The site on this ribosomal-protein-alanine N-acetyltransferase from Vibrionaceae posed a problem of mixed chemistry. Nonpolar side chains from its strands and helices lay among polar groups and exposed backbone. Covering a nonpolar surface releases water favorably, but covering a polar group carries a cost unless it finds a new partner, and a binder had to manage both.

Target sequence: MQINLRKATESDMDFLFELRDLTMRKYLEQVGMPTSRENYEARIRYQFDCAQIIEFSGKRIGLLKATYSPEENIWKLVQIQIHPDYQGRGIGERIIKNLLGVVKETNATVQLSVIKSNPAQQLYSKLGFIRADELEQEFIMICKP

Starting binder, a minibinder of 68 residues: MNAQQAKNTVEWLISKLYVLIEEKNAPDEDRQEVEDVEEELNKTPDDDVPAFQKMMHDLVFLMVKIRQ

Backbone model:
């Protein structure tokens, strides 16, 4: 049951395209955000240096992208996506809990944005995130663990 | 917040990672990663916030991996 994290590389791009399409297309379409290949690539490459591939039993199963802003002492959870074949097993929840545990020791806040129609909001609320702001298509949620 | 606090946080994470690596019997590769970041820290100017930020990413992700 052990999860591995490793830095994403160019060889992961096809996997990340498929992962985004499988996990985000429905929600993007519901709020009118773009779903072209060009838009997917731009989002995947955004802060790519902070992207980690989630692996289980040698198989790529997801993406964790998070970045730290020292000036604000804030961790931004930019993306967390789990392939549908591995959803419902608490993997995303466990990774976020571990991040919150590490961040607590640095007295930092964790921030994320979530598309308003995405039910992941319920998971984030369960983990202690609260709505801090509202954008046109997304909520900004924060947790100070 | 400033470069000194960021540097202090990096140093603290390194210290905690050595303890965690021992507690979890983490692989030699994980210890090597901490040692590499520590070596990079020693070469980094004290006001280089972007460098400290990158080190924090590496160390926090490693802690998330090992802590599970």
């Amino acid at each position: 049951m052990q999860i591995n994290l490793r830095k994403a590389t160019e060889s992961d791009m096809d996997f990340l395209f498929e992962l985004r399409d499988l996990t985000m297309r429905k929600y993007l379409e519901q709020v009118g955000m773009p779903t072209s290949r060009e838009n997917y690539e731009a989002r995947i490459r955004y802060q790519f240096d902070c992207a980690q591939i989630i692996e289980f039993s040698g198989k790529r199963i997801g993406l964790l992208k998070a970045t730290y802003s020292p000036e604000e002492n804030i961790w931004k959870l930019v993306q967390i996506q789990i392939h549908p074949d591995y959803q419902g097993r608490g993997i995303g929840e466990r990774i976020i809990k571990n991040l919150l545990g590490v961040v607590k020791e640095t007295n930092a806040t964790v921030q994320l944005s979530v598309i308003k129609s995405n039910p992941a909001q319920q998971l984030y609320s369960k983990l202690g995130f609260i709505r801090a702001d509202e954008l046109e298509q997304e909520f900004i949620m924060i947790c100070k663990p | 917040m400033n470069a000194q606090q960021a540097k202090n946080t990096v140093e603290w994470l390194i210290s905690k990672l050595y303890v965690l690596i021992e507690e979890k019997n983490a692989p030699d590769e994980d210890r090597q990663e901490v040692e590499d970041v520590e070596e990079e820290l020693n070469k980094t100017p004290d006001d280089d916030v972007p460098a400290f930020q990158k080190m924090m990413h590496d160390l926090v992700f490693l802690m998330v991996k090992i802590r599970q």

All the structures and changes in binding described here came from computation, with nothing measured at the bench.

The starting binder met the target mainly through its third helix, with some contacts from its first helix and both ends of its chain. Each mutant was made from the incumbent, the best design up to that point, and compared with it. Replacements always refer to the binder.

## Mutant 1: F61L

For the F61L variant, the predicted strength of binding shrank. The binder's F61, in the third helix, had rested against the target's C50, Q52, L64 and A66, whereas leucine reached only Q52. Leucine is also nonpolar, but it is smaller and lacks a flat ring, so it probably left this pocket underfilled. The starting design remained the incumbent.

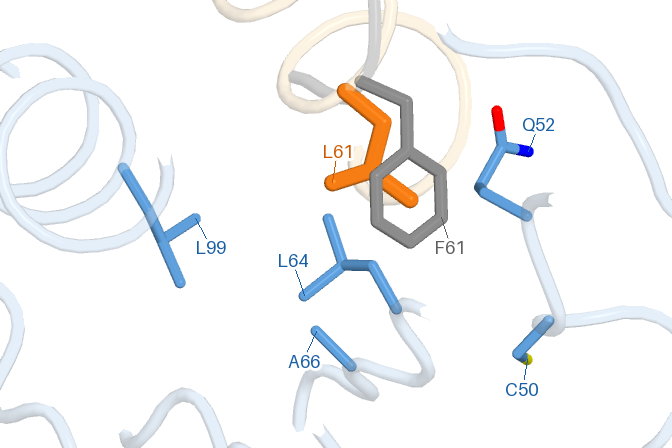
F61L beside the target's C50, Q52, L64, A66 and L99, with the old side chain gray, the new one orange and target residues blue, as in all close-ups. The close-ups each come from a single predicted structure, whose polar contacts are dashed; the text counts only contacts that most of the models share.

## Mutant 2: V49I+V64F

With V49I+V64F, the modelled complex seemed far more loosely bound. Both positions lay in the binder's third helix, where V49 had no consistent target contact and V64 sat against the target's L5, N98 and L99. The mutant could not be placed reliably on the target. A ring at 64 may have crowded the interface, though neither replacement was tested alone. Both were dropped.

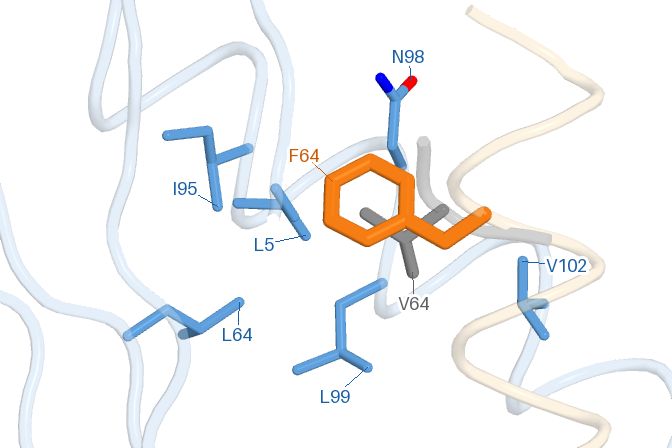
V64F with the target's L5, L64, I95, N98, L99 and V102.

## Mutant 3: K65V

K65V made predicted binding essentially no different. Near the end of the binder's third helix, lysine had lain along the target's N4 and L5, and valine kept only L5. The positive charge therefore seemed dispensable here, and a short nonpolar side chain served about as well. The incumbent kept K65.

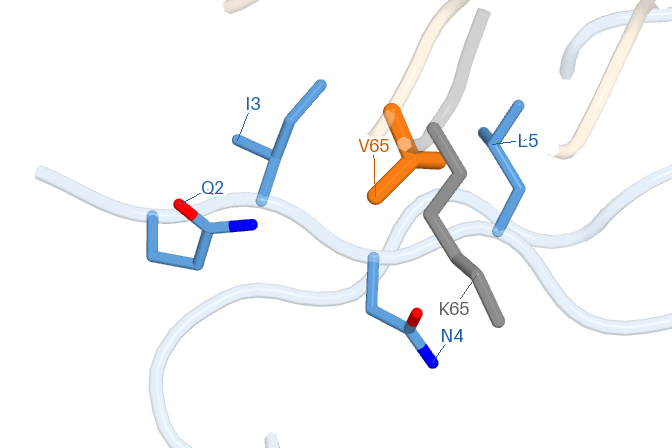
K65V beside the target's Q2, I3, N4 and L5.

## Mutant 4: M56T

With M56T, the binder was predicted to hold the target about as firmly as before. Methionine in the third helix had leaned on the target's Y68, and the shorter, more polar threonine did the same. That contact apparently did not need a long side chain. With nothing gained, M56 stayed.

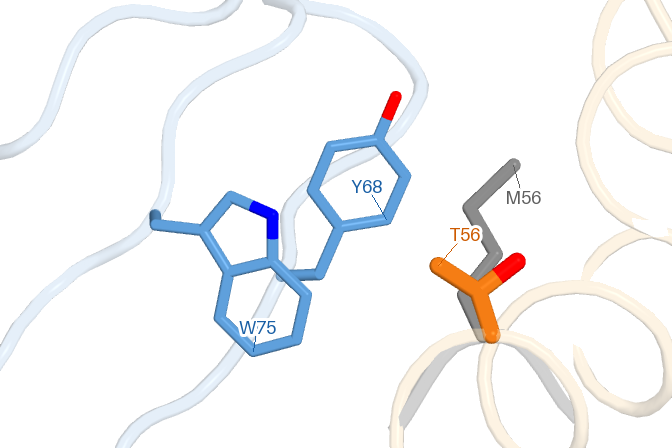
M56T near the target's Y68 and W75.

## Mutant 5: F61Y

As a result of F61Y, predicted affinity decreased. Tyrosine kept the phenylalanine's contacts and added hydrogen bonds to the backbone of the target's C50 and A66. Meanwhile the binder's H57 traded its hydrogen bonds with the target's T67 and Y68 for one with the A66 backbone. The new bonds may not have repaid the cost of taking a hydroxyl out of water and fitting it into the pocket. F61 was retained.

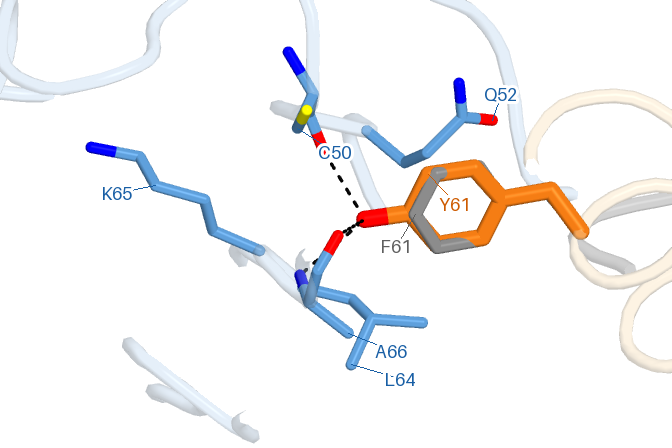
F61Y among the target's C50, Q52, L64, K65 and A66.

## Mutant 6: F61R

Put simply, F61R made this binder stick to the target far less tightly in the prediction. No dependable arrangement of the complex emerged, so there were no new contacts to inspect. Arginine probably suited the pocket poorly because the target's C50, Q52, L64 and A66 offered no negative charge to balance it. The incumbent stood.

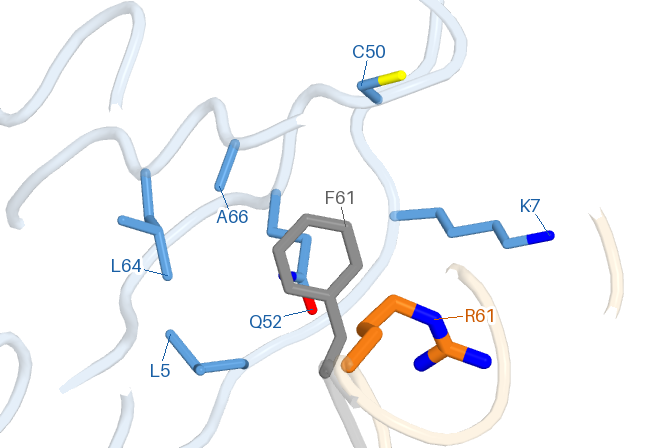
F61R with the target's L5, K7, C50, Q52, L64 and A66.

## Mutant 7: T9G

For the T9G variant, the computed strength of binding grew greatly. Position 9, in the binder's first helix, only grazed the target's T106 before and after. Elsewhere, the binder's Q5 reached the target's N73, M56 reached the target's W75, and R67 shifted from the target's G101 to V102.

These small changes hardly explained so large a gain. Glycine usually destabilizes a helix, but removing the side chain here may have let the binder settle more comfortably against the target. This mutant became the incumbent.

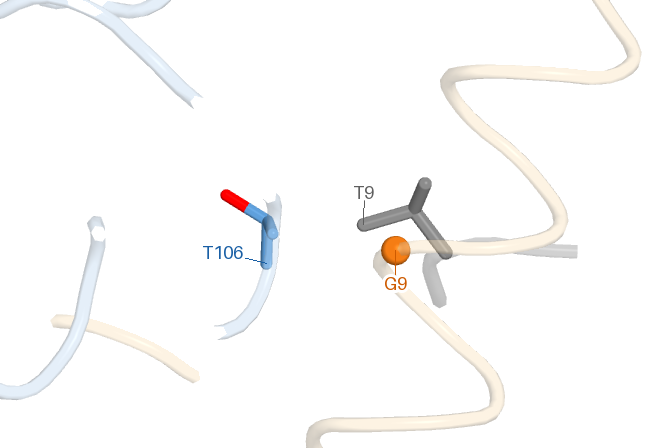
T9G near the target's T106.

## Mutant 8: V60L+K65R

With V60L+K65R, the complex seemed far more loosely bound in the model. In the binder's third helix, V60 had nestled against the target's W75 and V102, and K65 had touched the target's L5. The mutant found no convincing placement. Since position 65 had tolerated valine and arginine preserved its charge, the larger leucine at 60 was the likelier cause, though this was not isolated. Neither replacement was kept.

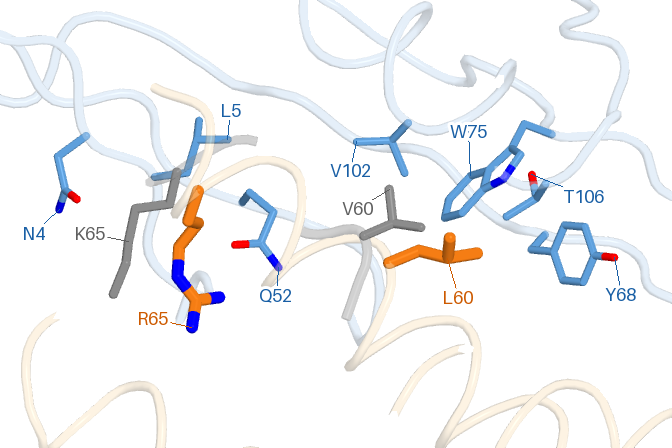
V60L+K65R with the target's N4, L5, Q52, Y68, W75, V102 and T106.

## Mutant 9: Q68L

Q68L made predicted binding stronger. At the binder's C-terminus, glutamine had touched the target's I3. Leucine instead lay against the target's L5, R94 and I95, and its backbone formed a hydrogen bond with R94. A nonpolar side chain plausibly suited this patch because it could cover leucine, isoleucine and the hydrocarbon stem of arginine. Q68L joined T9G in the incumbent.

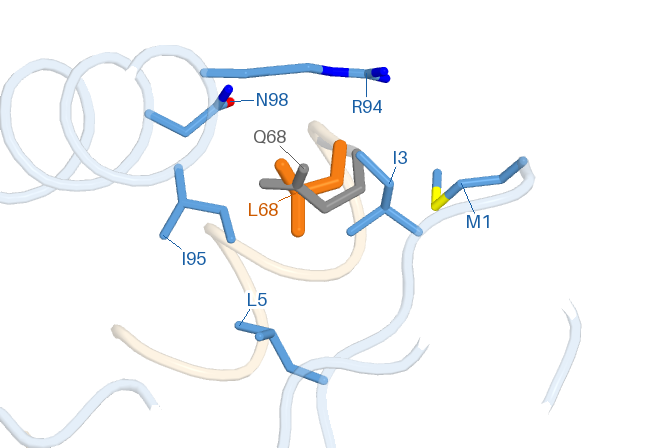
Q68L among the target's M1, I3, L5, R94, I95 and N98.

## Mutant 10: G9Y+H57L

With G9Y+H57L, the binder was predicted to hold the target much less firmly. Tyrosine at 9 pressed against the target's T106, while the binder's W12 lost its hydrogen bonds to the target's E105. In the third helix, leucine at 57 kept the histidine's contacts with the target's C50, T67 and W75, but lost Y68 and the hydrogen bond to its backbone. Bulk at 9, the missing polar ring at 57, or both could have been responsible. The pair was discarded.

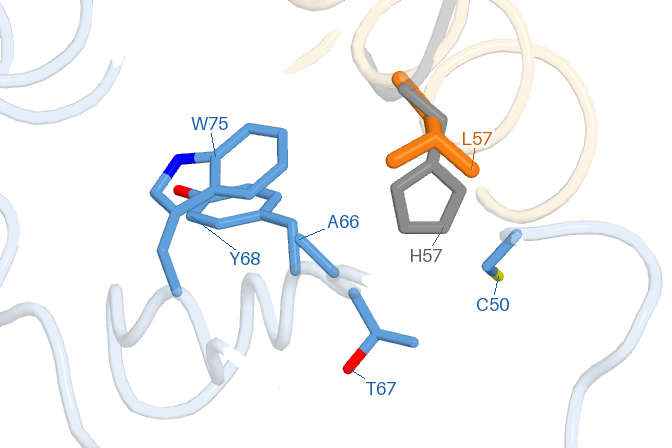
H57L beside the target's C50, A66, T67, Y68 and W75.

## Mutant 11: A6I+L13K

As a result of A6I+L13K, computed affinity increased. Both lay in the binder's first helix. Alanine at 6 had scarcely reached the target's P70, and isoleucine made full contact with it. Lysine at 13 kept the leucine's contact with the target's T106, adding a salt bridge to E105 and a hydrogen bond to the V102 backbone.

Each made chemical sense, with hydrocarbon meeting a proline ring and a positive charge meeting a carboxylate, but their contributions could not be separated. Both entered the incumbent.

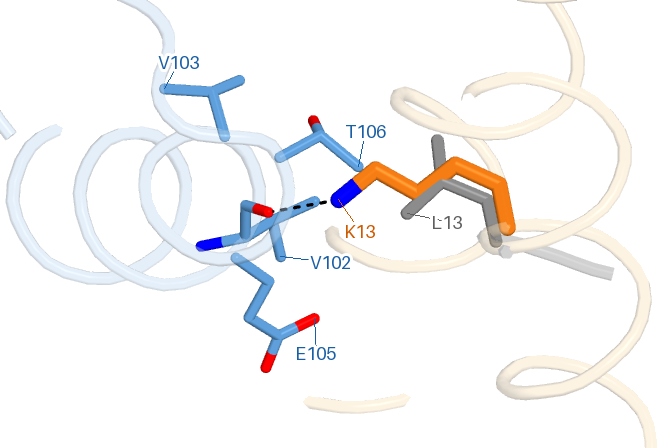
L13K with the target's V102, V103, E105 and T106.

## Mutant 12: V64Y

Put simply, V64Y was predicted to make this binder stick far less tightly. Valine had fitted against the target's L5, N98, L99 and V102. Tyrosine gave up V102, reached the target's L64 and I95, and formed hydrogen bonds with I95 and N98. However, the binder's W12 and K13 lost touch with the target's T106. Together with V49I+V64F, this suggested that a ring at 64 was too bulky for the binder to seat properly. V64 stayed.

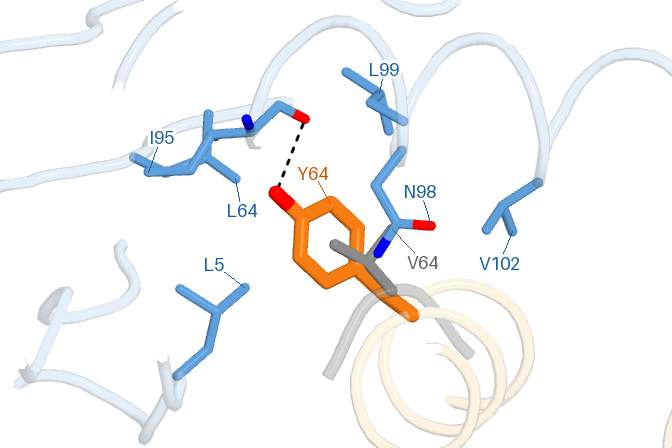
V64Y among the target's L5, L64, I95, N98, L99 and V102.

## Mutant 13: I6Y+M56W

For the I6Y+M56W variant, the predicted strength of binding shrank sharply. Tyrosine at 6 still touched the target's P70, and tryptophan at 56 added the target's W75 to the existing Y68 contact. Yet the binder's M1 lost its hold on the target's E71 and N73, and K13 lost its hydrogen bond to the target's V102. Either large ring might have displaced the first helix. Neither was carried forward.

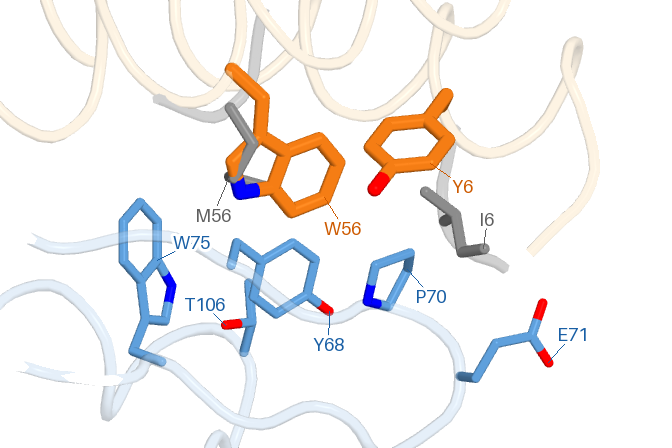
I6Y+M56W with the target's Y68, P70, E71, W75 and T106.

## Mutant 14: F61W

With F61W, the modelled complex seemed more loosely bound. Tryptophan kept the target's Q52, L64 and A66 and extended to L5 and L99, but lost C50. The binder's H57 also slipped away from the target's T67. Given the leucine, tyrosine and arginine results, the pocket appeared matched to the size and nonpolar ring of phenylalanine, which remained in place.

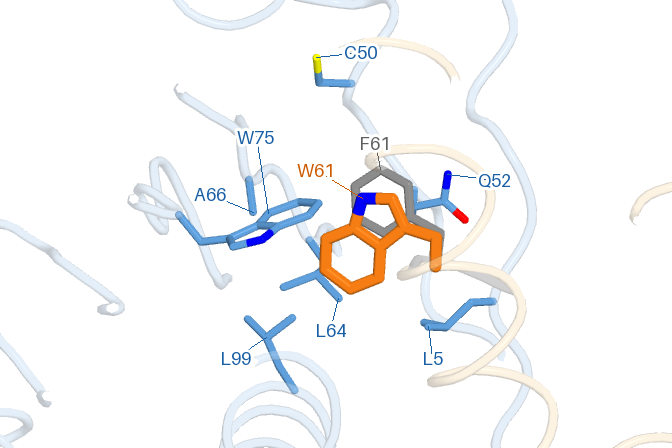
F61W among the target's L5, C50, Q52, L64, A66, W75 and L99.

## Mutant 15: L68Y

L68Y made computed binding weaker. Tyrosine preserved the contacts with the target's R94 and I95, including the hydrogen bond, but exchanged L5 for I3 and I91. The binder's V64 also lost the target's V102. Neither glutamine nor tyrosine at this position had touched the target's L5, so leucine's advantage may have lain in covering it. The incumbent kept L68.

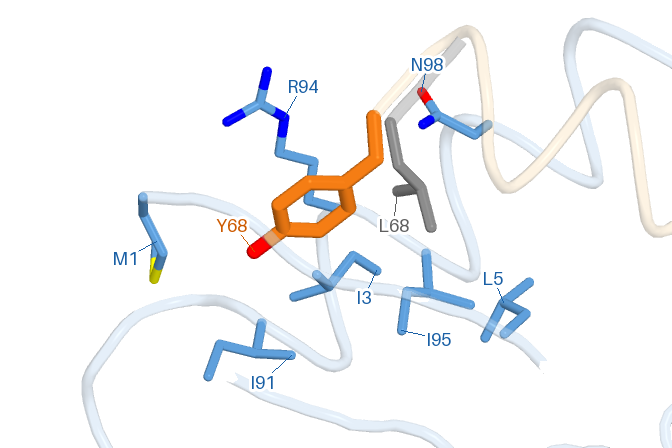
L68Y with the target's M1, I3, L5, I91, R94, I95 and N98.

## Mutant 16: V60N

With V60N, the binder held the target far less firmly in the prediction. Asparagine touched the target's W75 and V102 just as valine had, but formed no hydrogen bond with the target, so its amide was probably buried without compensation. The binder's M1 and K13 also lost their backbone partners on the target. Alongside V60L+K65R, this pointed to a place for a side chain both small and nonpolar. V60 was retained.

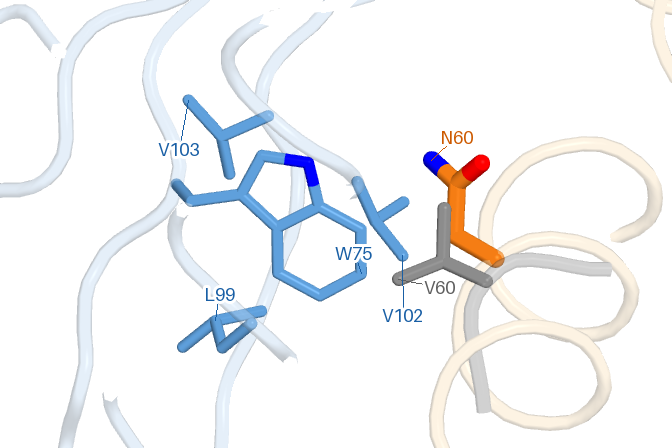
V60N beside the target's W75, L99, V102 and V103.

## Mutant 17: I6P+F61W

As a result of I6P+F61W, predicted affinity fell steeply. Proline at 6 still touched the target's P70, and tryptophan at 61 again lost the target's C50 while spreading to L5, L99 and now W75. The binder's M1 came away from the target's E71 and N73. F61W alone had cost less, which suggested further harm from proline, a residue that cannot donate a helical backbone hydrogen bond. The incumbent was unchanged.

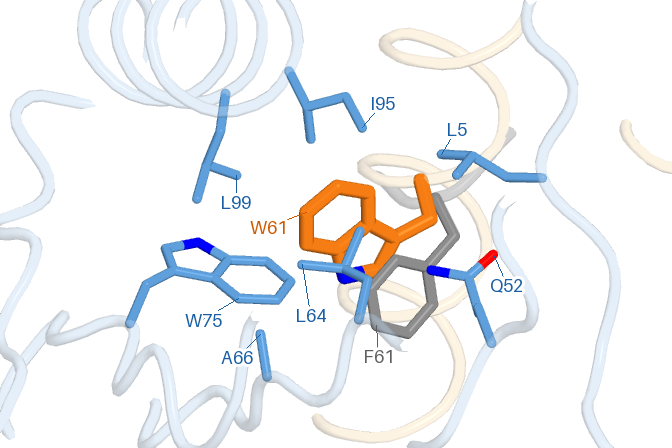
F61W with the target's L5, Q52, L64, A66, W75, I95 and L99.

## Mutant 18: M1I

Put simply, M1I left this binder predicted to stick about as tightly as before. At the binder's N-terminus, isoleucine kept both the backbone-to-backbone hydrogen bond with the target's E71 and the contact with N73. A bond between backbones needs no particular side chain, which may explain the tolerance. M1 stayed.

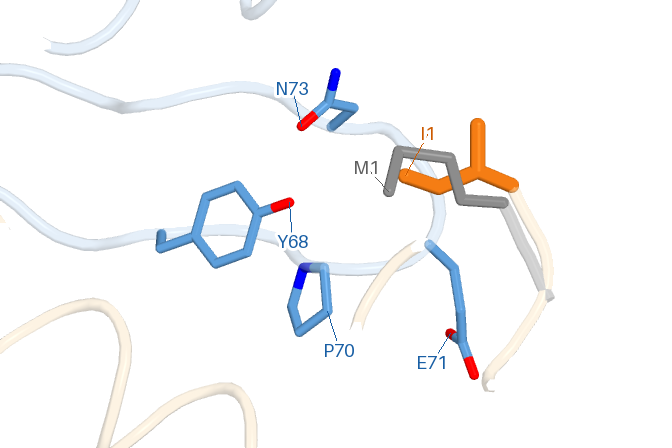
M1I near the target's Y68, P70, E71 and N73.

## The resulting design

The best design overall carried A6I+T9G+L13K+Q68L. It was predicted to bind far more strongly than the starting design, and its interface was modelled with confidence.

Final sequence: MNAQQIKNGVEWKISKLYVLIEEKNAPDEDRQEVEDVEEELNKTPDDDVPAFQKMMHDLVFLMVKIRL

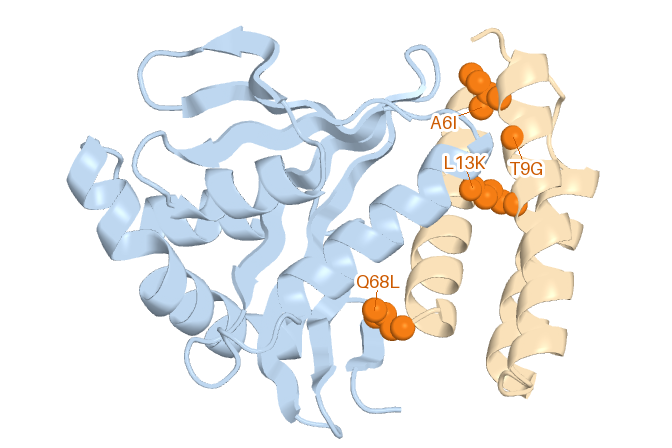
The whole final complex, with the target pale blue, the binder pale orange and the side chains that differ from the start as orange spheres.

## What this target wanted

The predictions favored a closely fitted core on the binder's third helix. That meant phenylalanine at 61 against the target's C50, Q52, L64 and A66, valine at 60 against its W75 and V102, and valine at 64 against its L5, N98, L99 and V102. The binder's H57 supplied a hydrogen bond to the target's Y68 backbone, although it was never replaced alone.

Around that core, they favored glycine at binder position 9 and leucine at 68, the latter covering the target's L5, R94 and I95. Isoleucine at 6 and lysine at 13 were favored as a pair, facing the target's P70 and E105 respectively. Binder positions 1, 56 and 65 tolerated isoleucine, threonine and valine respectively, without benefit.

The predictions argued against every alternative tried at 61, a polar side chain at 60, and tyrosine at 64 or 68. Proline at 6, leucine at 57 or 60, and large rings at 6, 9 or 56 were also suspect, though seen only in combinations. Extra contacts and hydrogen bonds often accompanied weaker predicted binding, so the better guide was whether a side chain matched the size and polarity of its place on the target.